# Fitting a minibinder to a CheY-like protein

How does a small protein cover a greasy patch while also satisfying the charged groups around it? That was the problem posed by this CheY-like chemotaxis protein from Alphaproteobacteria, whose site combined helical leucines and methionines with nearby acidic side chains. Every structure and binding effect described here came from computation, and none was measured.

The target sequence: MTMPEPLRGLRLFVVEDEALVAMLLEQMLEDLGCEVVSLAGTVGQALDQVEKVAPRVDAAILDVNLGGERVYPVADALAAHDIPFLFATGYGPSGLDDRYPDSTVLSKPYVEATLVNALLQVRAG

The starting binder, 63 residues long: PPPASRRRLSRREVEYYVRLLLRAAERGEDPREVMLAADPGISERNFELLVQHARYLARRAAR

In silico complex, binder last:
Amino acid sequence: MTMPEPLRGLRLFVVEDEALVAMLLEQMLEDLGCEVVSLAGTVGQALDQVEKVAPRVDAAILDVNLGGERVYPVADALAAHDIPFLFATGYGPSGLDDRYPDSTVLSKPYVEATLVNALLQVRAG
Amino acid sequence: PPPASRRRLSRREVEYYVRLLLRAAERGEDPREVMLAADPGISERNFELLVQHARYLARRAAR
């Protein structure tokens, strides 16, 4: 490592309902030098956490599919706190509608290179 | 008919199964055989994701 990674020290809020997926994502983010400040598995948990962690979070990763719940209330709460975010979508057709047309979108499965690119886009605003 | 499995793995189960699969790889054992012995009801989706996770950690350690 000849210089600090551009993502080193980035503090993230992650919303992902499946532990199997979330734990791999956490490991990838940790390897990139990021900190996962909080992880939420449901929209309700995420909403409870946004207000508590907002001062300690630089950006968020929002899984579009939260066990049949829509993630948009969480996105709205993050926007209200001026926290940038990206959406993670599954394999098939995107479940995103037009509420956040300029948001960065990341396709699952999580791959380190595409994760880096998406996070750099979110930071650059 | 109901889905084959609705079981979501806990963080502890994921940790245990990933370690199991890593050890299986070190011993040259078939990951499917090892996994089915530990969890006969594992869904194909969960098995594939566990293998992906174990392979990520193995590649990470080899770097």

The binder's first and third helices lay against the target's Leu20, Met23 and Leu24, with arginines reaching toward the surrounding acids. Each trial was compared with the baseline, the best design up to that point.

## Arginine 45 to isoleucine

Arg45, in the binder's third helix, formed a salt bridge with the target's Glu18. Replacing it with isoleucine was predicted to be tolerated, and the baseline stood. Isoleucine made no steady target contact, suggesting that the bridge was dispensable.

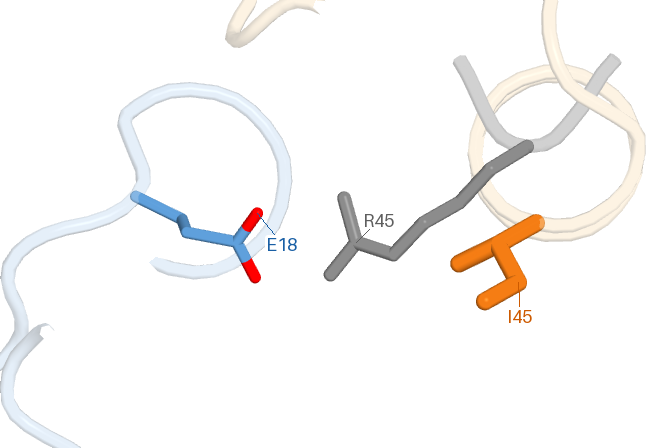
Arginine 45 to isoleucine near Glu18, with the old side chain gray, the new one orange and target residues blue. These views use one predicted model apiece and draw its polar contacts as dashes; the text follows the consensus of the predictions, so the two can differ.

## Leucine 50 to lysine and leucine 57 to lysine

These third-helix leucines rested against the target's Leu20 and Gln27, respectively. Together, the lysines were predicted to weaken binding greatly. No reliable arrangement of the complex emerged. Burying a charge was probably costly, though neither replacement could be blamed individually.

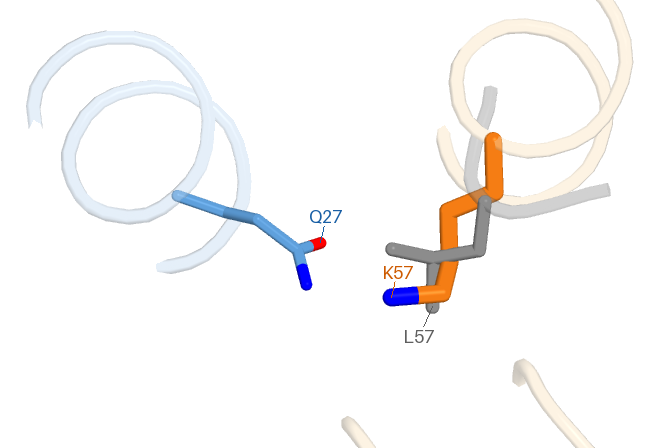
Leucine 57 to lysine beside the target's Gln27.

## Arginine 60 to histidine

Late in the third helix, Arg60 lay against the target's Asp31 and formed a salt bridge with it. Histidine left predicted binding about the same and was not kept. It only grazed Asp31, so this bridge also seemed optional.

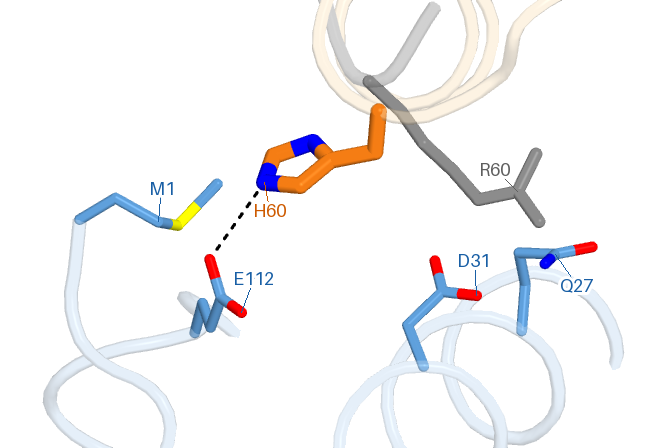
Arginine 60 to histidine, with the target's Met1, Gln27, Asp31 and Glu112.

## Leucine 49 to arginine and arginine 60 to alanine

The binder's Leu49, in the third helix, touched the target's Leu20, while Arg60 paired with Asp31. The predicted effect was strongly negative, and the binder's placement became uncertain. Since histidine had been tolerated at 60, the charge introduced beside Leu20 was the likelier culprit.

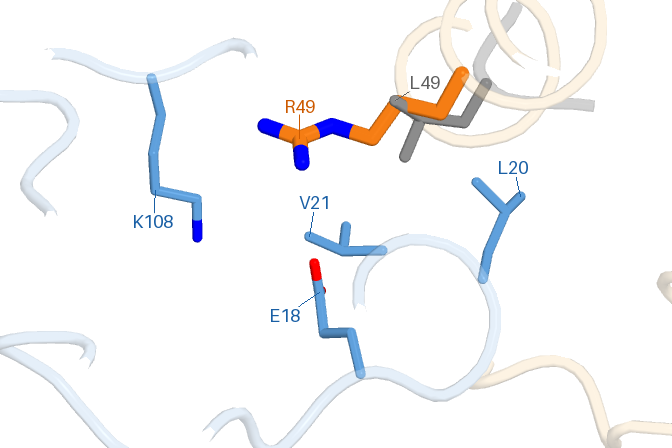
Leucine 49 to arginine, with the target's Glu18, Leu20, Val21 and Lys108.

## Arginine 11 to valine and glutamine 52 to tryptophan

Arg11, in the first helix, lay along the target's Met23 and formed a salt bridge with Glu26. Gln52, in the third, touched the target's Leu24. This pair was predicted to destabilize the complex, and it gave no dependable pose. Valine's lack of charge or tryptophan's bulk could have been responsible.

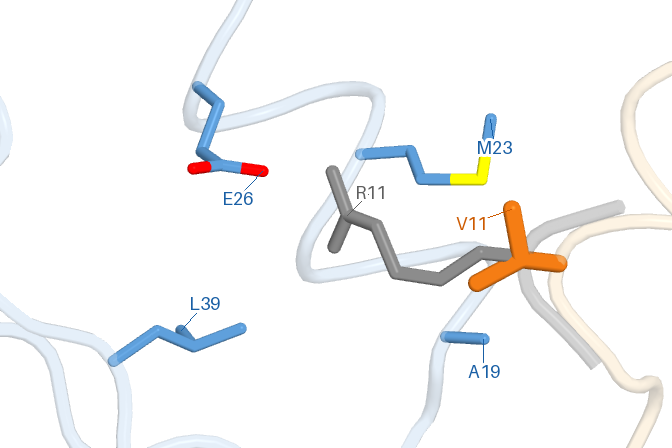
Arginine 11 to valine, with the target's Ala19, Met23, Glu26 and Leu39.

## Arginine 11 to methionine and glutamate 15 to glutamine

Both first-helix residues contacted the target's Met23, and Arg11 also reached Glu26. Binding was predicted to weaken, with the docking left unresolved. The replacements roughly preserved size, which pointed toward the loss of one or both charges.

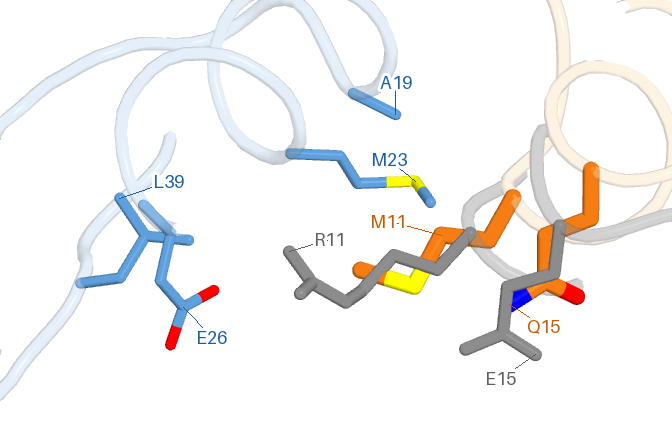
Arginine 11 to methionine and glutamate 15 to glutamine, with the target's Ala19, Met23, Glu26 and Leu39.

## Glutamate 15 to phenylalanine

Here only the binder's Glu15, which leaned on the target's Met23, was replaced. Phenylalanine was predicted to be severely damaging, and no trustworthy pose remained. Aromatic rings often suit methionine, but this position may have needed glutamate's charge or flexibility.

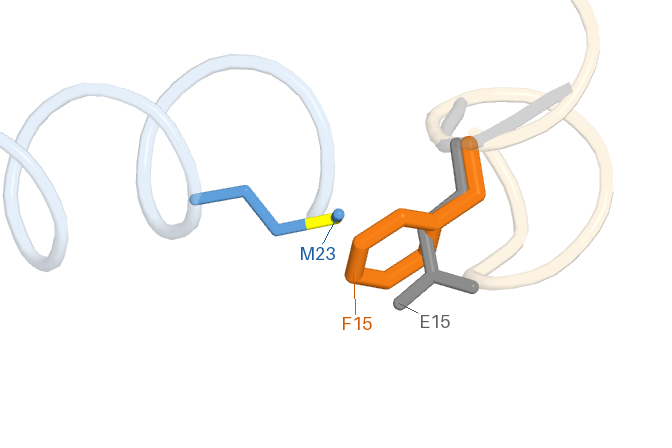
Glutamate 15 to phenylalanine near the target's Met23, with the variant overlaid on the earlier design's pose.

## Glutamate 48 to alanine

Glu48 sat in the third helix without any consistent target contact. Alanine was predicted to be neutral and was not retained. It made no steady contact either, as one would expect away from the interface.

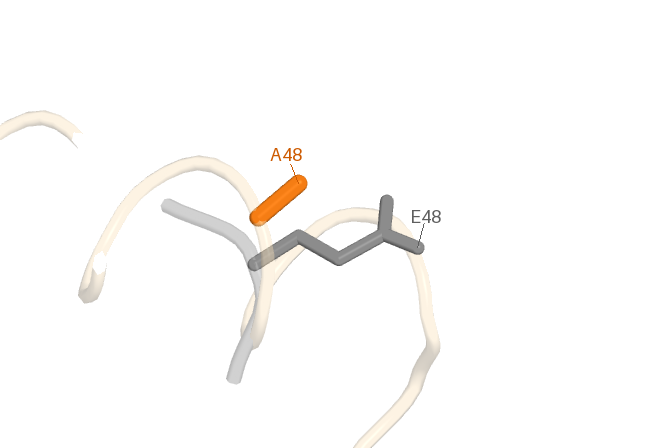
Glutamate 48 to alanine, with no target residue near enough to be drawn.

## Leucine 49 to tryptophan

The binder's Leu49 helped cover the target's Leu20. With tryptophan there, the predicted effect was heavily negative. The model could not place the binder with confidence. Hydrophobicity alone was apparently insufficient, perhaps because the large ring did not fit.

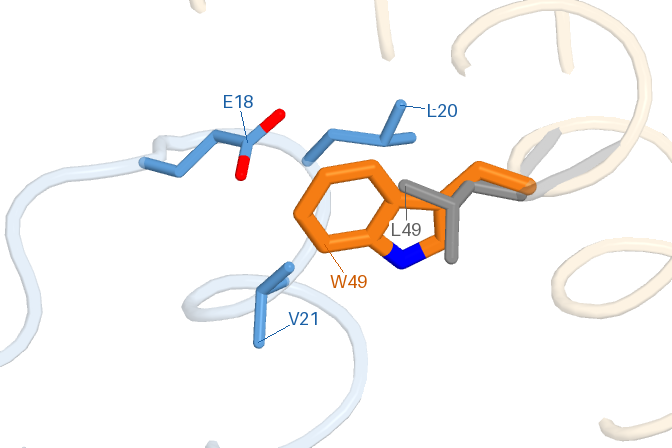
Leucine 49 to tryptophan, overlaid on the earlier design's pose, with the target's Glu18, Leu20 and Val21.

## Arginine 8 to histidine

From a loop preceding the first helix, Arg8 formed a salt bridge with the target's Asp17 and touched Glu18. Histidine was predicted to strengthen binding, and this design became the baseline. His8 kept the Glu18 contact but lost the bridge, while the binder's Gln52 gained a hydrogen bond to the backbone of the target's Tyr110. The binder may have settled differently, but the local contacts did not explain the gain.

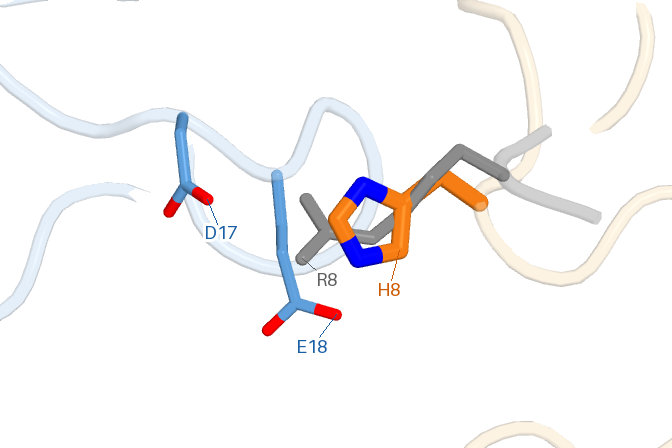
Arginine 8 to histidine beside the target's Asp17 and Glu18.

## Leucine 49 to glutamine

On the His8 baseline, the binder's Leu49 still met the target's Leu20. Glutamine was predicted to destabilize the complex badly, leaving no credible pose. Its size was close to leucine's, so polarity was the likely problem. Alongside arginine and tryptophan, it suggested that this position needed both nonpolar character and moderate size.

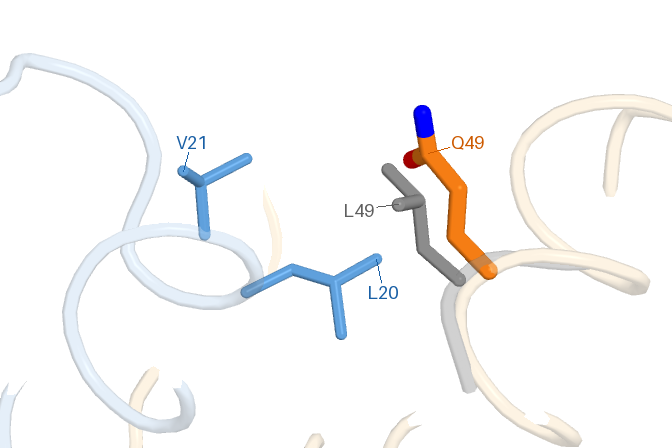
Leucine 49 to glutamine, overlaid on the earlier design's pose, with the target's Leu20 and Val21.

## Glutamine 52 to asparagine and tyrosine 56 to histidine

Gln52 touched the target's Leu24 and hydrogen-bonded to the Tyr110 backbone. A turn along the helix, Tyr56 covered the target's Leu24, Gln27 and Met28 and hydrogen-bonded to Asp31. The combination was predicted to weaken binding sharply, and its docking was uncertain. These shorter, polar side chains may have covered the hydrophobic surface poorly, although their effects were not separated.

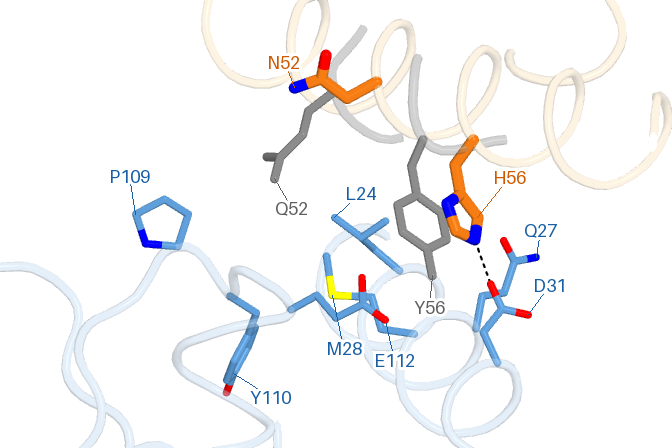
Tyrosine 56 to histidine and glutamine 52 to asparagine, with target residues including Leu24, Met28, Asp31 and Tyr110.

## Arginine 11 to asparagine

This trial changed only Arg11, the binder's link to the target's Met23 and Glu26. The replacement was predicted to be damaging. Asparagine still touched Met23 but offered no salt bridge. Valine and methionine had lacked that charge too, so the Glu26 pairing probably mattered on this baseline.

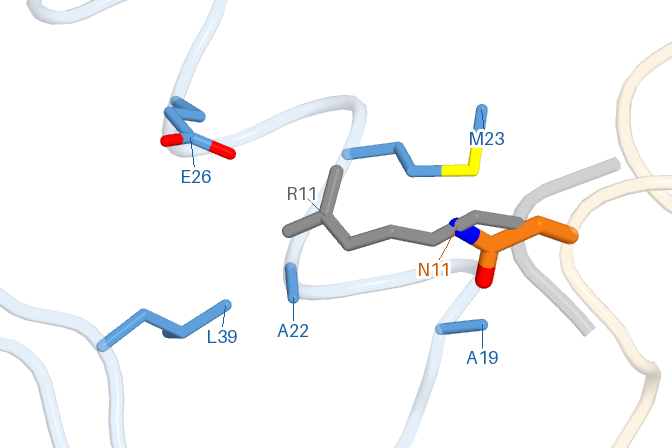
Arginine 11 to asparagine, with the target's Ala19, Ala22, Met23, Glu26 and Leu39.

## Arginine 11 to methionine and arginine 60 to phenylalanine

Arg11 held the target's Met23 and Glu26, while Arg60 now touched Gln27 as well as pairing with Asp31. The predicted effect was very negative, with no settled pose. Losing the Glu26 bridge plausibly contributed, and phenylalanine may have been a poor neighbor for Asp31.

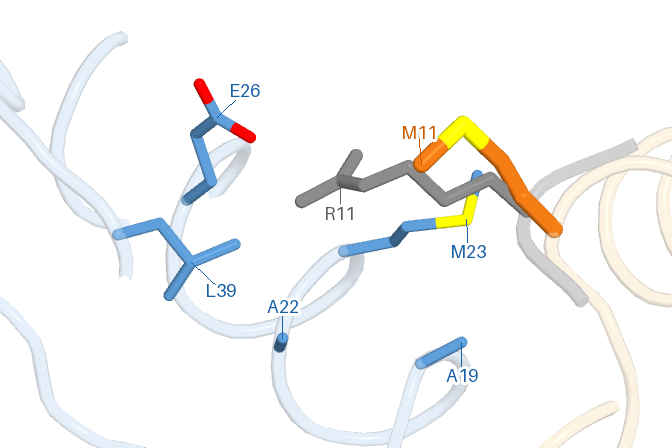
Arginine 11 to methionine, with the target's Ala19, Ala22, Met23, Glu26 and Leu39.

## Histidine 53 to valine

His53, midway along the third helix, faced the target's Met23 and Leu24. Valine was predicted to be highly advantageous and joined His8 in the baseline. It touched the same residues, probably matching them better than a polar ring had. The binder's Arg60 traded packing against Gln27 for a hydrogen bond to it, while Gln52 and Tyr56 lost their hydrogen bonds to the target's Tyr110 and Asp31. The nonpolar fit apparently outweighed those losses.

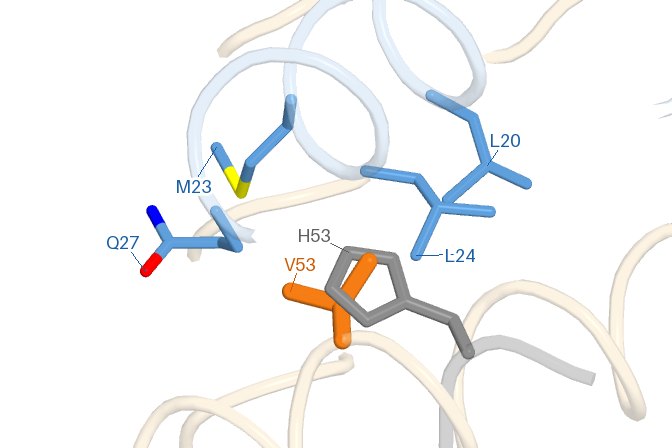
Histidine 53 to valine among the target's Leu20, Met23, Leu24 and Gln27.

## Tyrosine 56 to isoleucine and leucine 57 to isoleucine

The binder's Tyr56 now lay across the target's Leu24, Gln27, Met28 and Asp31, and Leu57 touched Gln27. The pair was predicted to stabilize the complex, and both replacements were kept. Ile56 retained those contacts except Leu24, Ile57 stayed on Gln27, and the binder's Arg60 gained packing against Asp31. Compact nonpolar side chains may have seated the helix better, but neither could be credited alone.

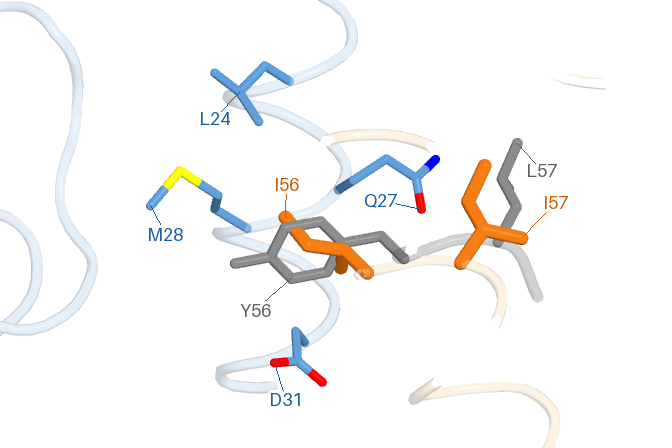
Tyrosine 56 to isoleucine and leucine 57 to isoleucine, with the target's Leu24, Gln27, Met28 and Asp31.

## What this target asked of a binder

The best design carried His8, Val53, Ile56 and Ile57. Its interface was confidently modelled, and its predicted binding was far better than at the start.

The final sequence: PPPASRRHLSRREVEYYVRLLLRAAERGEDPREVMLAADPGISERNFELLVQVARIIARRAAR

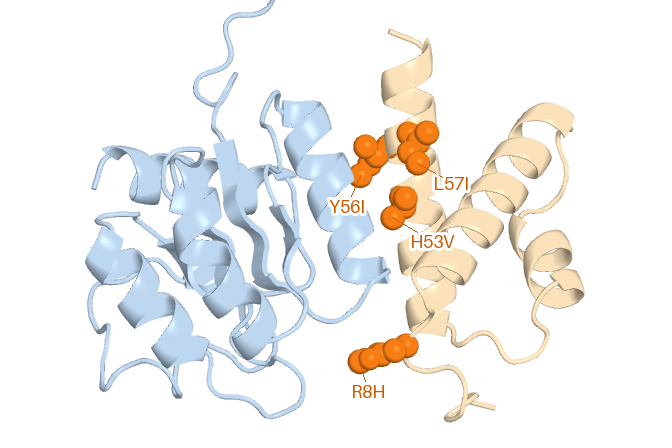
The final complex, with the target pale blue, the binder pale orange and the changed side chains as orange spheres.

The predictions favored an aliphatic binder face. Val14, Leu49 and Leu50, joined by Asn46, covered the target's Leu20. Val53 met Met23 and Leu24, while Ile56 and Ile57 extended the face toward Gln27 and Met28. Position 49 did best with leucine, and the predictions argued against large rings or polar side chains there, and against paired lysines at 50 and 57.

At the rim, histidine was preferred to arginine at binder position 8. Arg45, Arg59, Arg60 and Arg63 paired with the target's Glu18, Glu30 and Asp31, although the bridges from 45 and 60 had seemed dispensable earlier. Arg11 and Glu15 made no steady target contact in the final model, yet every trial replacing either had weakened predicted binding, which argued for keeping them. Above all, the predictions favored compact nonpolar side chains over the hydrophobic patch, with charges kept to its edges.